Client: The target is a DUF1844 domain-containing protein from unclassified bacteria, possibly just one domain of it: MSRSEFGKHDHTLLAMISQYQTLAMISLGKIQNPATGDVERDLDQARIFIDILEMLKSKCRHETPADLLRLMDSAVLDLQLNFLDEQKKGAAKPETAADPQEDAGDAATAADEATQGGAES

The starting design is a 76-residue minibinder: SDSPTLKKLKRQVKRLKREALRKGNENAMTVVNAAEWLVTVLEVEERSPQATPASIQFIVRAIRLQIRVIEKELAQ

The predicted pose of the binder on its target:
Amino acid sequence: MSRSEFGKHDHTLLAMISQYQTLAMISLGKIQNPATGDVERDLDQARIFIDILEMLKSKCRHETPADLLRLMDSAVLDLQLNFLDEQKKGAAKPETAADPQEDAGDAATAADEATQGGAES
Amino acid sequence: SDSPTLKKLKRQVKRLKREALRKGNENAMTVVNAAEWLVTVLEVEERSPQATPASIQFIVRAIRLQIRVIEKELAQ
């Protein structure tokens, strides 16, 4: 057990996951931009960072430590949920369509089995 | 003004950076660079009244993960 559980590419991948996940959170407006100290929401940019992580997950499926794959799965899922949440907020509707929020909350939660994956881990 | 957690994380990353440089361990330095950037993100976030416990915990967990990987890489 010579502590070689992560190779050179696994160290690089971990760094990329953490950086792109954080950049996505900044673009979602969940974390301030560290260069400006302001919340700078840009959902098109957030989608790009999420797509990069999804690409990395797909291409790194083999030869990547299981712990790192689980981290990638969790990161992508969390960002997709945060993206949808921010999309609903940022899509200020000029009409009075407030009902989708109520229905979506109940139906989406039940349909996504949130009690199975997110409730207890 | 830095929280106790931020102070500890900053010291840990600085110490690990010195050790990685001294040993010439490039794998560790890759992760150190990511950790340093995340520390900056945490510093800025903690100063903001807009920060939430969730946003703080996200960044803290990310830094701690980097630290664990750096420590294992350097301890071999």

Where do they meet?

Consultant: The binder's second and third helices lie against a largely helical stretch of the target, from Phe6 to Met25, and the loop carrying its Ile31, Gln32 and Pro34. Every structure and outcome here is computed, not measured. Each design modifies the template, meaning the best one so far.

Client: What does methionine in place of Leu65, in the third helix, do?

Consultant: It makes a far better predicted binder and becomes the template. Leucine rests against the target's Leu71, whereas the more flexible methionine only grazes its Leu14. These contacts don't explain the gain.

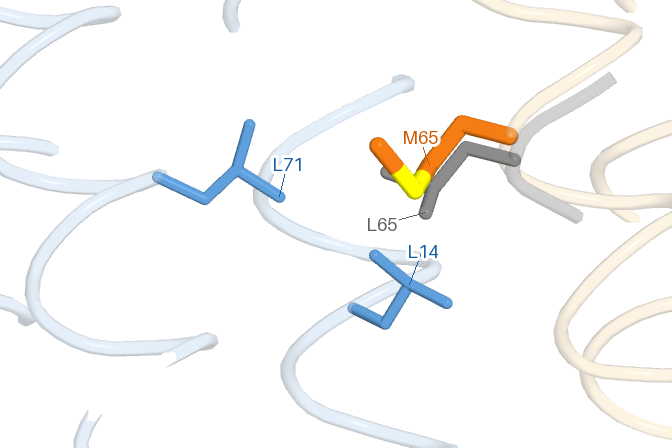
Methionine in place of Leu65 near the target's Leu14 and Leu71, with the old side chain gray, the new orange and target residues blue. Dashes in these pictures mark polar contacts in a single prediction; only those that persist from model to model count as bonds in the text.

Client: How about phenylalanine in place of Val41, isoleucine in place of Glu45, leucine in place of Phe58 and methionine in place of Val69?

Consultant: This is a far poorer predicted binder, with no reliable placement on the target. Glu45's side chain can no longer donate or accept hydrogen bonds as isoleucine, and Phe58 loses the ring that covers the target's Gln21, Thr22, Met25 and Ile31. Both valine sites also get bulkier, so no single replacement can be blamed.

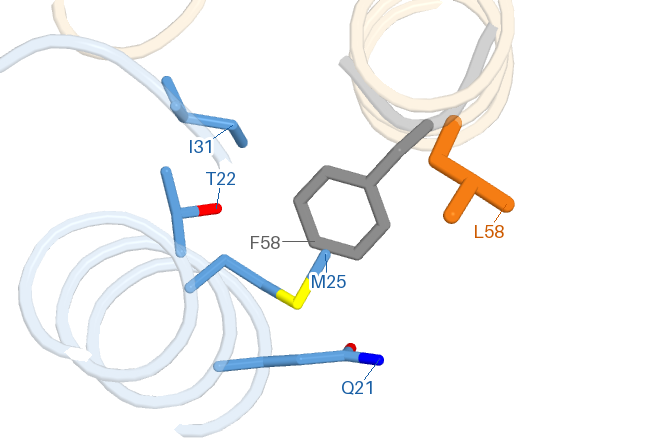
Leucine in place of Phe58, laid onto the earlier pose, with the target's Gln21, Thr22, Met25 and Ile31.

Client: And arginine in place of Thr30, aspartate in place of Ala34 and threonine in place of Val41?

Consultant: Again a far poorer predicted binder, and its position is uncertain. In the template, these second-helix residues touch the target's Thr12, Ala15, and Thr22 with Pro34, respectively. Burying charged or polar groups there may be costly.

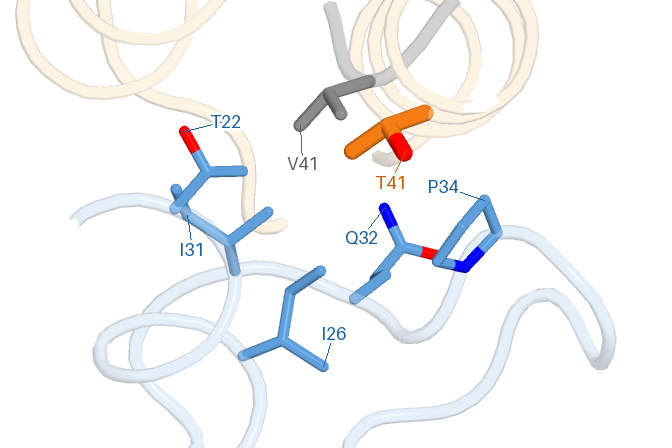
Threonine in place of Val41, with the target's Thr22, Ile26, Ile31, Gln32 and Pro34.

Client: What about tyrosine in place of Gln50, valine in place of Phe58 and histidine in place of Glu73?

Consultant: The result is a far poorer predicted binder with no dependable pose. Gln50, in a loop, only brushes the target's Val39. Losing Phe58's broad ring or Glu73's hydrogen bond to the target's His11 seems the likelier cause.

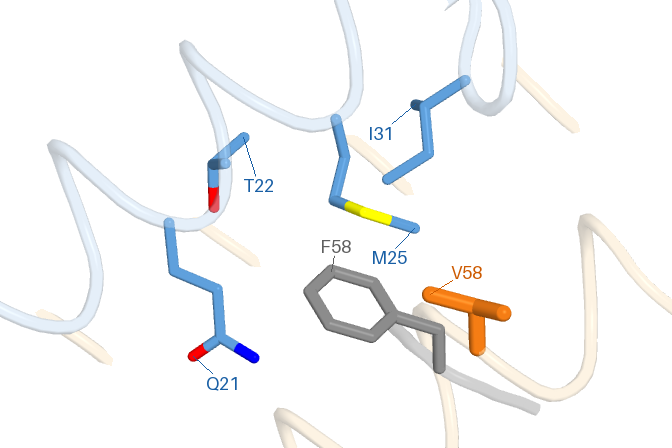
Valine in place of Phe58, with the target's Gln21, Thr22, Met25 and Ile31.

Client: Tryptophan in place of Phe58, alone?

Consultant: That is a poorer predicted binder. The larger ring touches the same target residues, but the binder's Thr30 leaves the target's Thr12, and its Gln66 loses a hydrogen bond to the target's Ser18. In this template, the bulk may unsettle other contacts.

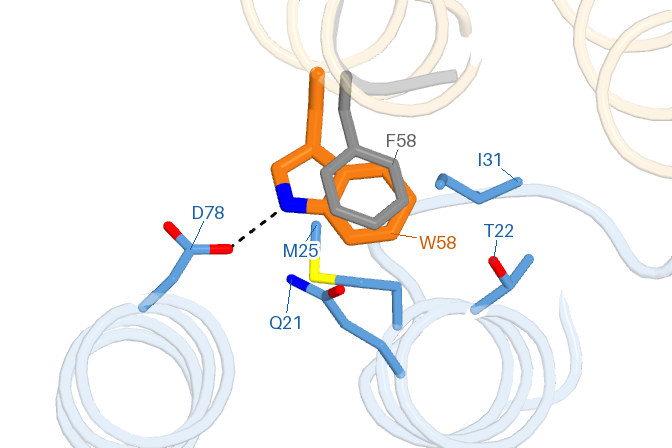
Tryptophan in place of Phe58, with the target's Gln21, Thr22, Met25, Ile31 and Asp78.

Client: And isoleucine in place of Phe58?

Consultant: It gives a far poorer predicted binder. Of the ring's partners on the target, isoleucine keeps only a faint touch on Met25. Being hydrophobic is apparently not enough without the reach of a ring.

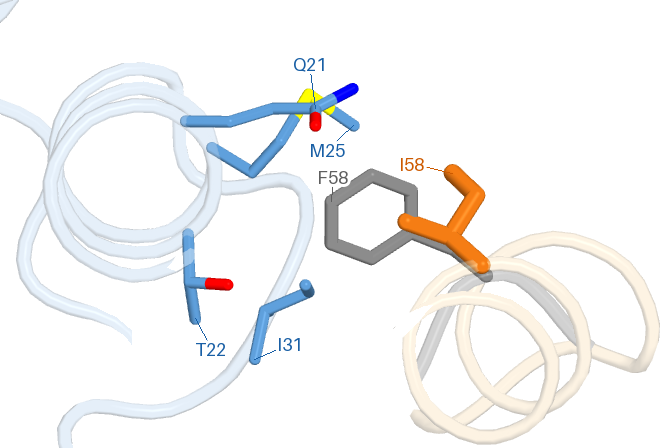
Isoleucine in place of Phe58, with the target's Gln21, Thr22, Met25 and Ile31.

Client: What happens with asparagine in place of Glu73?

Consultant: The design is a far poorer predicted binder. Asparagine still hydrogen-bonds to the target's His11 but no longer lies against it. Glutamate's extra length, its charge, or both may matter.

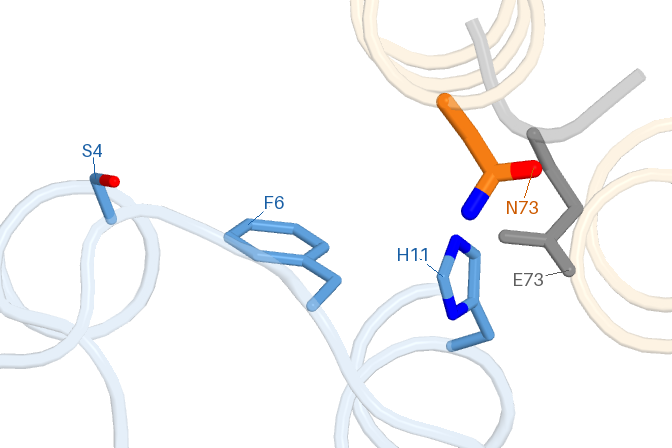
Asparagine in place of Glu73, with the target's Ser4, Phe6 and His11.

Client: Alanine in place of Val41?

Consultant: This too is a far poorer predicted binder, without a trustworthy pose. Valine sits against the target's Thr22 and Pro34, and alanine's lone methyl probably leaves a gap between that helix and loop.

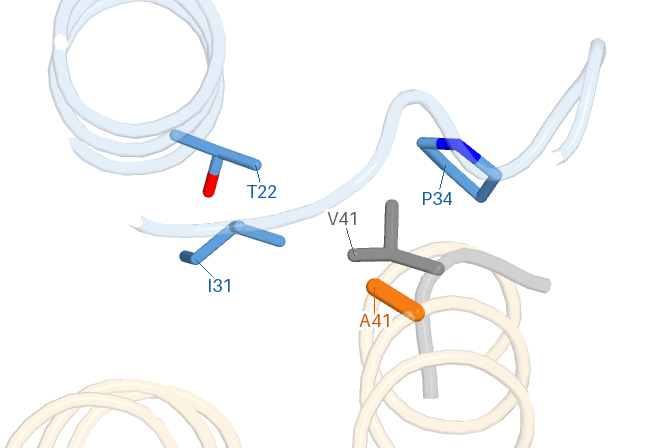
Alanine in place of Val41, with the target's Thr22, Ile31 and Pro34.

Client: Suppose we put tyrosine in place of Ala34, methionine in place of Gln50, glutamate in place of Phe58 and leucine in place of Ile59?

Consultant: We get a poorer predicted binder, docked differently. Tyr34 leaves the target's Ala15 for Phe58's former patch and hydrogen-bonds to Thr22 there. Met50 moves to the target's Gly7, Lys8 and His11, while Glu58 and Leu59 make no lasting contact. Another ring filling that patch suggests it suits aromatics.

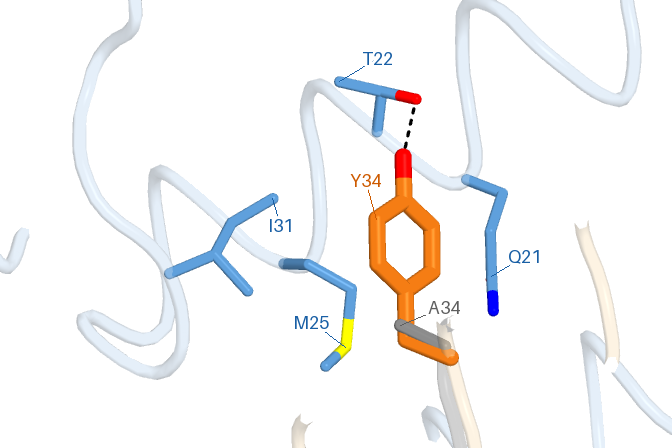
Tyrosine in place of Ala34, with the old binder laid onto the new pose, beside the target's Gln21, Thr22, Met25 and Ile31.

Client: What of tyrosine in place of Phe58, leucine in place of Gln66 and arginine in place of Gln76?

Consultant: Together they make a far better predicted binder, the new template. Tyr58 keeps a ring on the patch and adds hydrogen bonds to the target's Thr22, including its backbone. Leu66 gives up a hydrogen bond for packing across the target's Leu14 and Ser18. Terminal Arg76 trades contact with the target's Arg3 for a salt bridge to Glu5 and a hydrogen bond to Phe6's backbone. The binder's Trp37 and Met65 also gain packing. This design alone can't divide the credit.

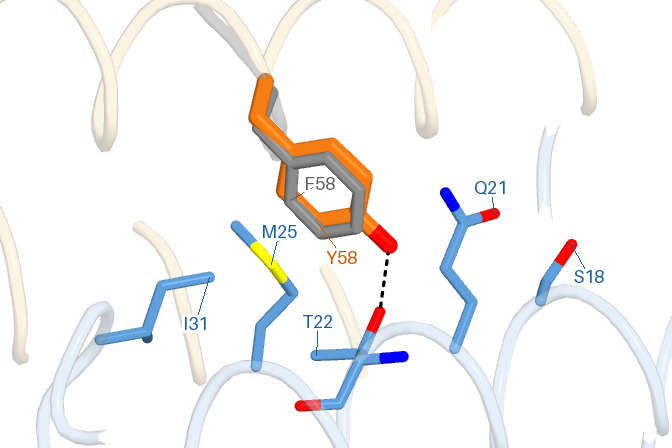
Tyrosine in place of Phe58, with the target's Ser18, Gln21, Thr22, Met25 and Ile31.

Client: And glutamine back in place of Arg76?

Consultant: It is about as good a predicted binder, and the template keeps arginine. The links to the target's Glu5 and Phe6 vanish at little cost, perhaps because water competes for them. That points to Tyr58, Leu66 or both as the source of the previous gain.

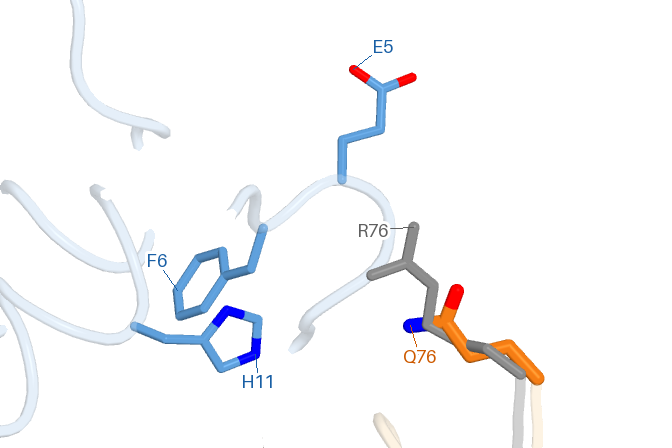
Glutamine in place of Arg76, with the target's Glu5, Phe6 and His11.

Client: How about leucine in place of Thr30, serine in place of Tyr58 and tyrosine in place of Leu66?

Consultant: That is a far poorer predicted binder, lacking a clear pose. Thr30 has only glancing contacts to lose. Serine probably cannot cover Tyr58's patch, and tyrosine may crowd the target's Leu14 and Ser18, though the effects can't be separated.

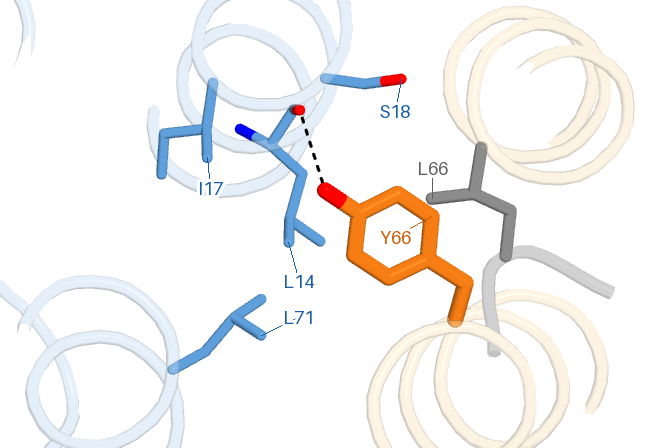
Tyrosine in place of Leu66, with the target's Leu14, Ile17, Ser18 and Leu71.

Client: What about tyrosine in place of Thr40, histidine in place of Gln50, tryptophan in place of Tyr58 and leucine in place of Met65?

Consultant: This is a better predicted binder and takes over as the template. Where threonine skims the target's Pro34, Tyr40 lies against it and hydrogen-bonds to its backbone; aromatic rings often pair well with proline. His50 just reaches the target's Val39. Trp58 covers the usual patch without tyrosine's hydrogen bonds, and Leu65 keeps the target's Leu71 while swapping Leu14 for Thr115.

Trp58 and Leu65 each fare worse in earlier comparisons, so the surrounding residues may matter, or Tyr40 may outweigh them. No replacement is isolated here.

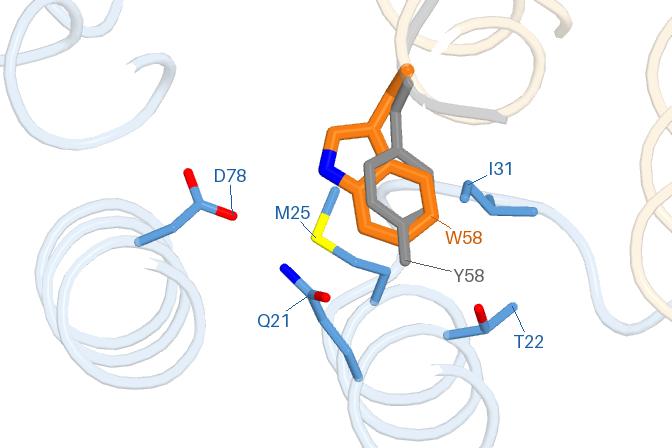
Tryptophan in place of Tyr58, with the old binder laid onto the new pose, beside the target's Gln21, Thr22, Met25, Ile31 and Asp78.

Client: Phenylalanine in place of Leu66?

Consultant: It yields a far poorer predicted binder that cannot be placed with confidence. The space beside the target's Leu14 and Ser18 accepts glutamine or leucine but seems too tight for a rigid ring, consistent with the design carrying tyrosine there.

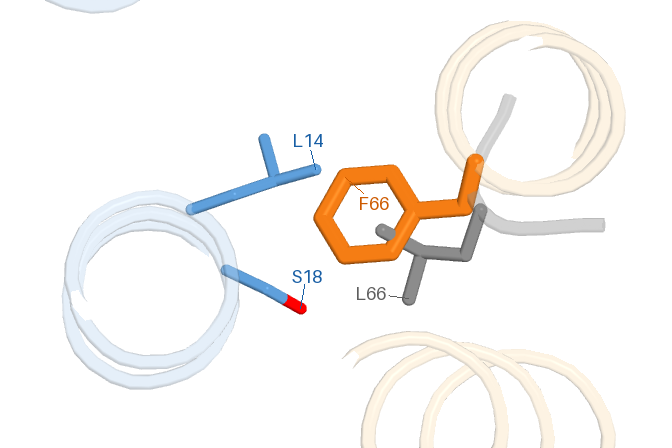
Phenylalanine in place of Leu66, with the target's Leu14 and Ser18.

Client: And glycine in place of Ser55, glutamate in place of Arg61 and aspartate in place of Glu73?

Consultant: The combination is a far poorer predicted binder, and the pose shifts. Glu61 loses arginine's salt bridge to the target's Asp112 and may repel it. Asp73, like asparagine, hydrogen-bonds to the target's His11 without packing, hinting that length matters. Gly55 keeps serine's light contacts but may loosen the helix. Any of these could contribute.

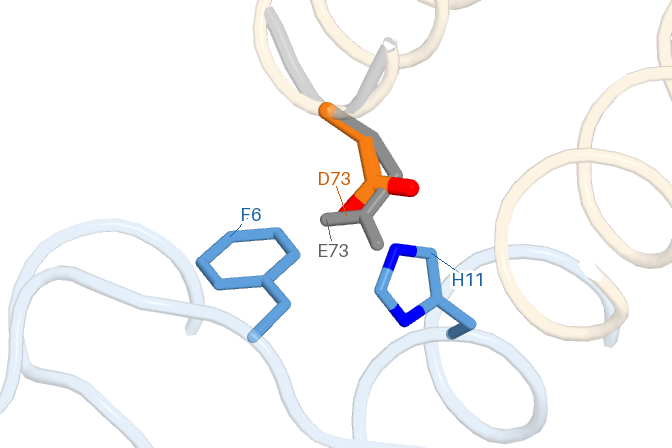
Aspartate in place of Glu73, with the old binder laid onto the new pose, beside the target's Phe6 and His11.

Client: Asparagine in place of Glu45?

Consultant: It is a comparable predicted binder, so the template stays. Asparagine still touches the target's Ile31 and hydrogen-bonds to Gln32's backbone. It adds packing on Gln32, while the binder's Val44 loses a backbone hydrogen bond to that residue. The charge appears dispensable.

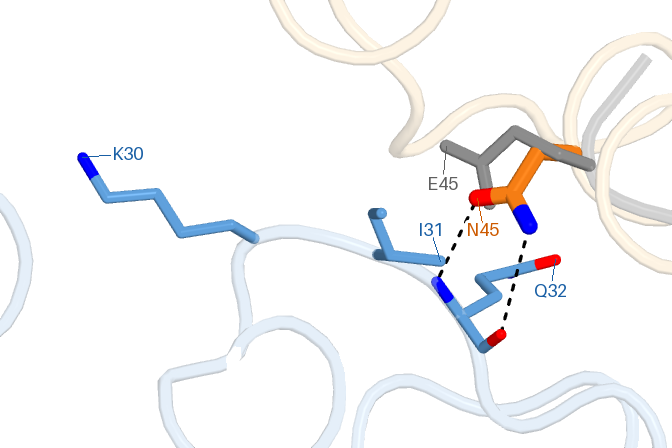
Asparagine in place of Glu45, with the target's Lys30, Ile31 and Gln32.

Client: What about tyrosine in place of Asn27, serine in place of Thr30 and proline in place of Tyr40?

Consultant: They produce a far poorer predicted binder with no convincing pose. Proline removes Tyr40's ring from the target's Pro34 and probably distorts the second helix. Tyr27 might also crowd the target's Lys8 and His11, where asparagine fits, while Thr30 has little contact to lose.

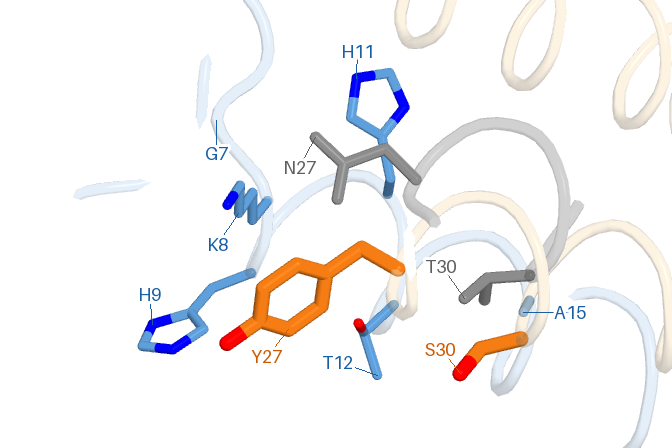
Tyrosine in place of Asn27 and serine in place of Thr30, with the target's Gly7, Lys8, His9, His11, Thr12 and Ala15.

Client: Which design is best overall?

Consultant: The template with Tyr40, His50, Trp58, Leu66 and Arg76, and leucine restored at position 65. It is a far better predicted binder than the start, with a confidently modelled interface.

Its sequence is: SDSPTLKKLKRQVKRLKREALRKGNENAMTVVNAAEWLVYVLEVEERSPHATPASIQWIVRAIRLLIRVIEKELAR

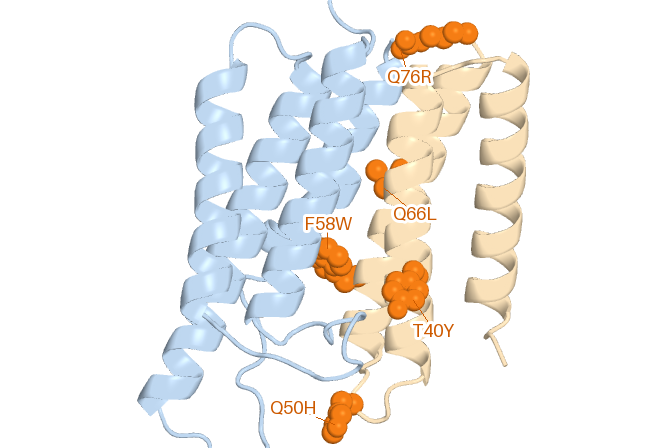
The final complex, with the target pale blue, the binder pale orange and side chains that differ from the start as orange spheres.

Client: So what does this target want?

Consultant: The predictions favor an aromatic ring at binder position 58, over the target's Gln21, Thr22, Met25 and Ile31, with the best ring apparently depending on context. They favor valine at 41 against the target's Thr22 and Pro34, leucine at 66 against its Leu14 and Ser18, and glutamate at 73 against its His11.

Tyr40 on the target's Pro34 and Arg61 opposite its Asp112 look useful, though neither is tested alone. The binder's Val31, Ala34, Trp37, Leu38 and Val69 supply further packing. Position 45 accepts either glutamate or asparagine, and 76 can do without its salt bridge.

The predictions argue against smaller side chains at 41, 58 or 73 and rings at 66 and, less directly, against charges at 30 and 34 or proline within the second helix.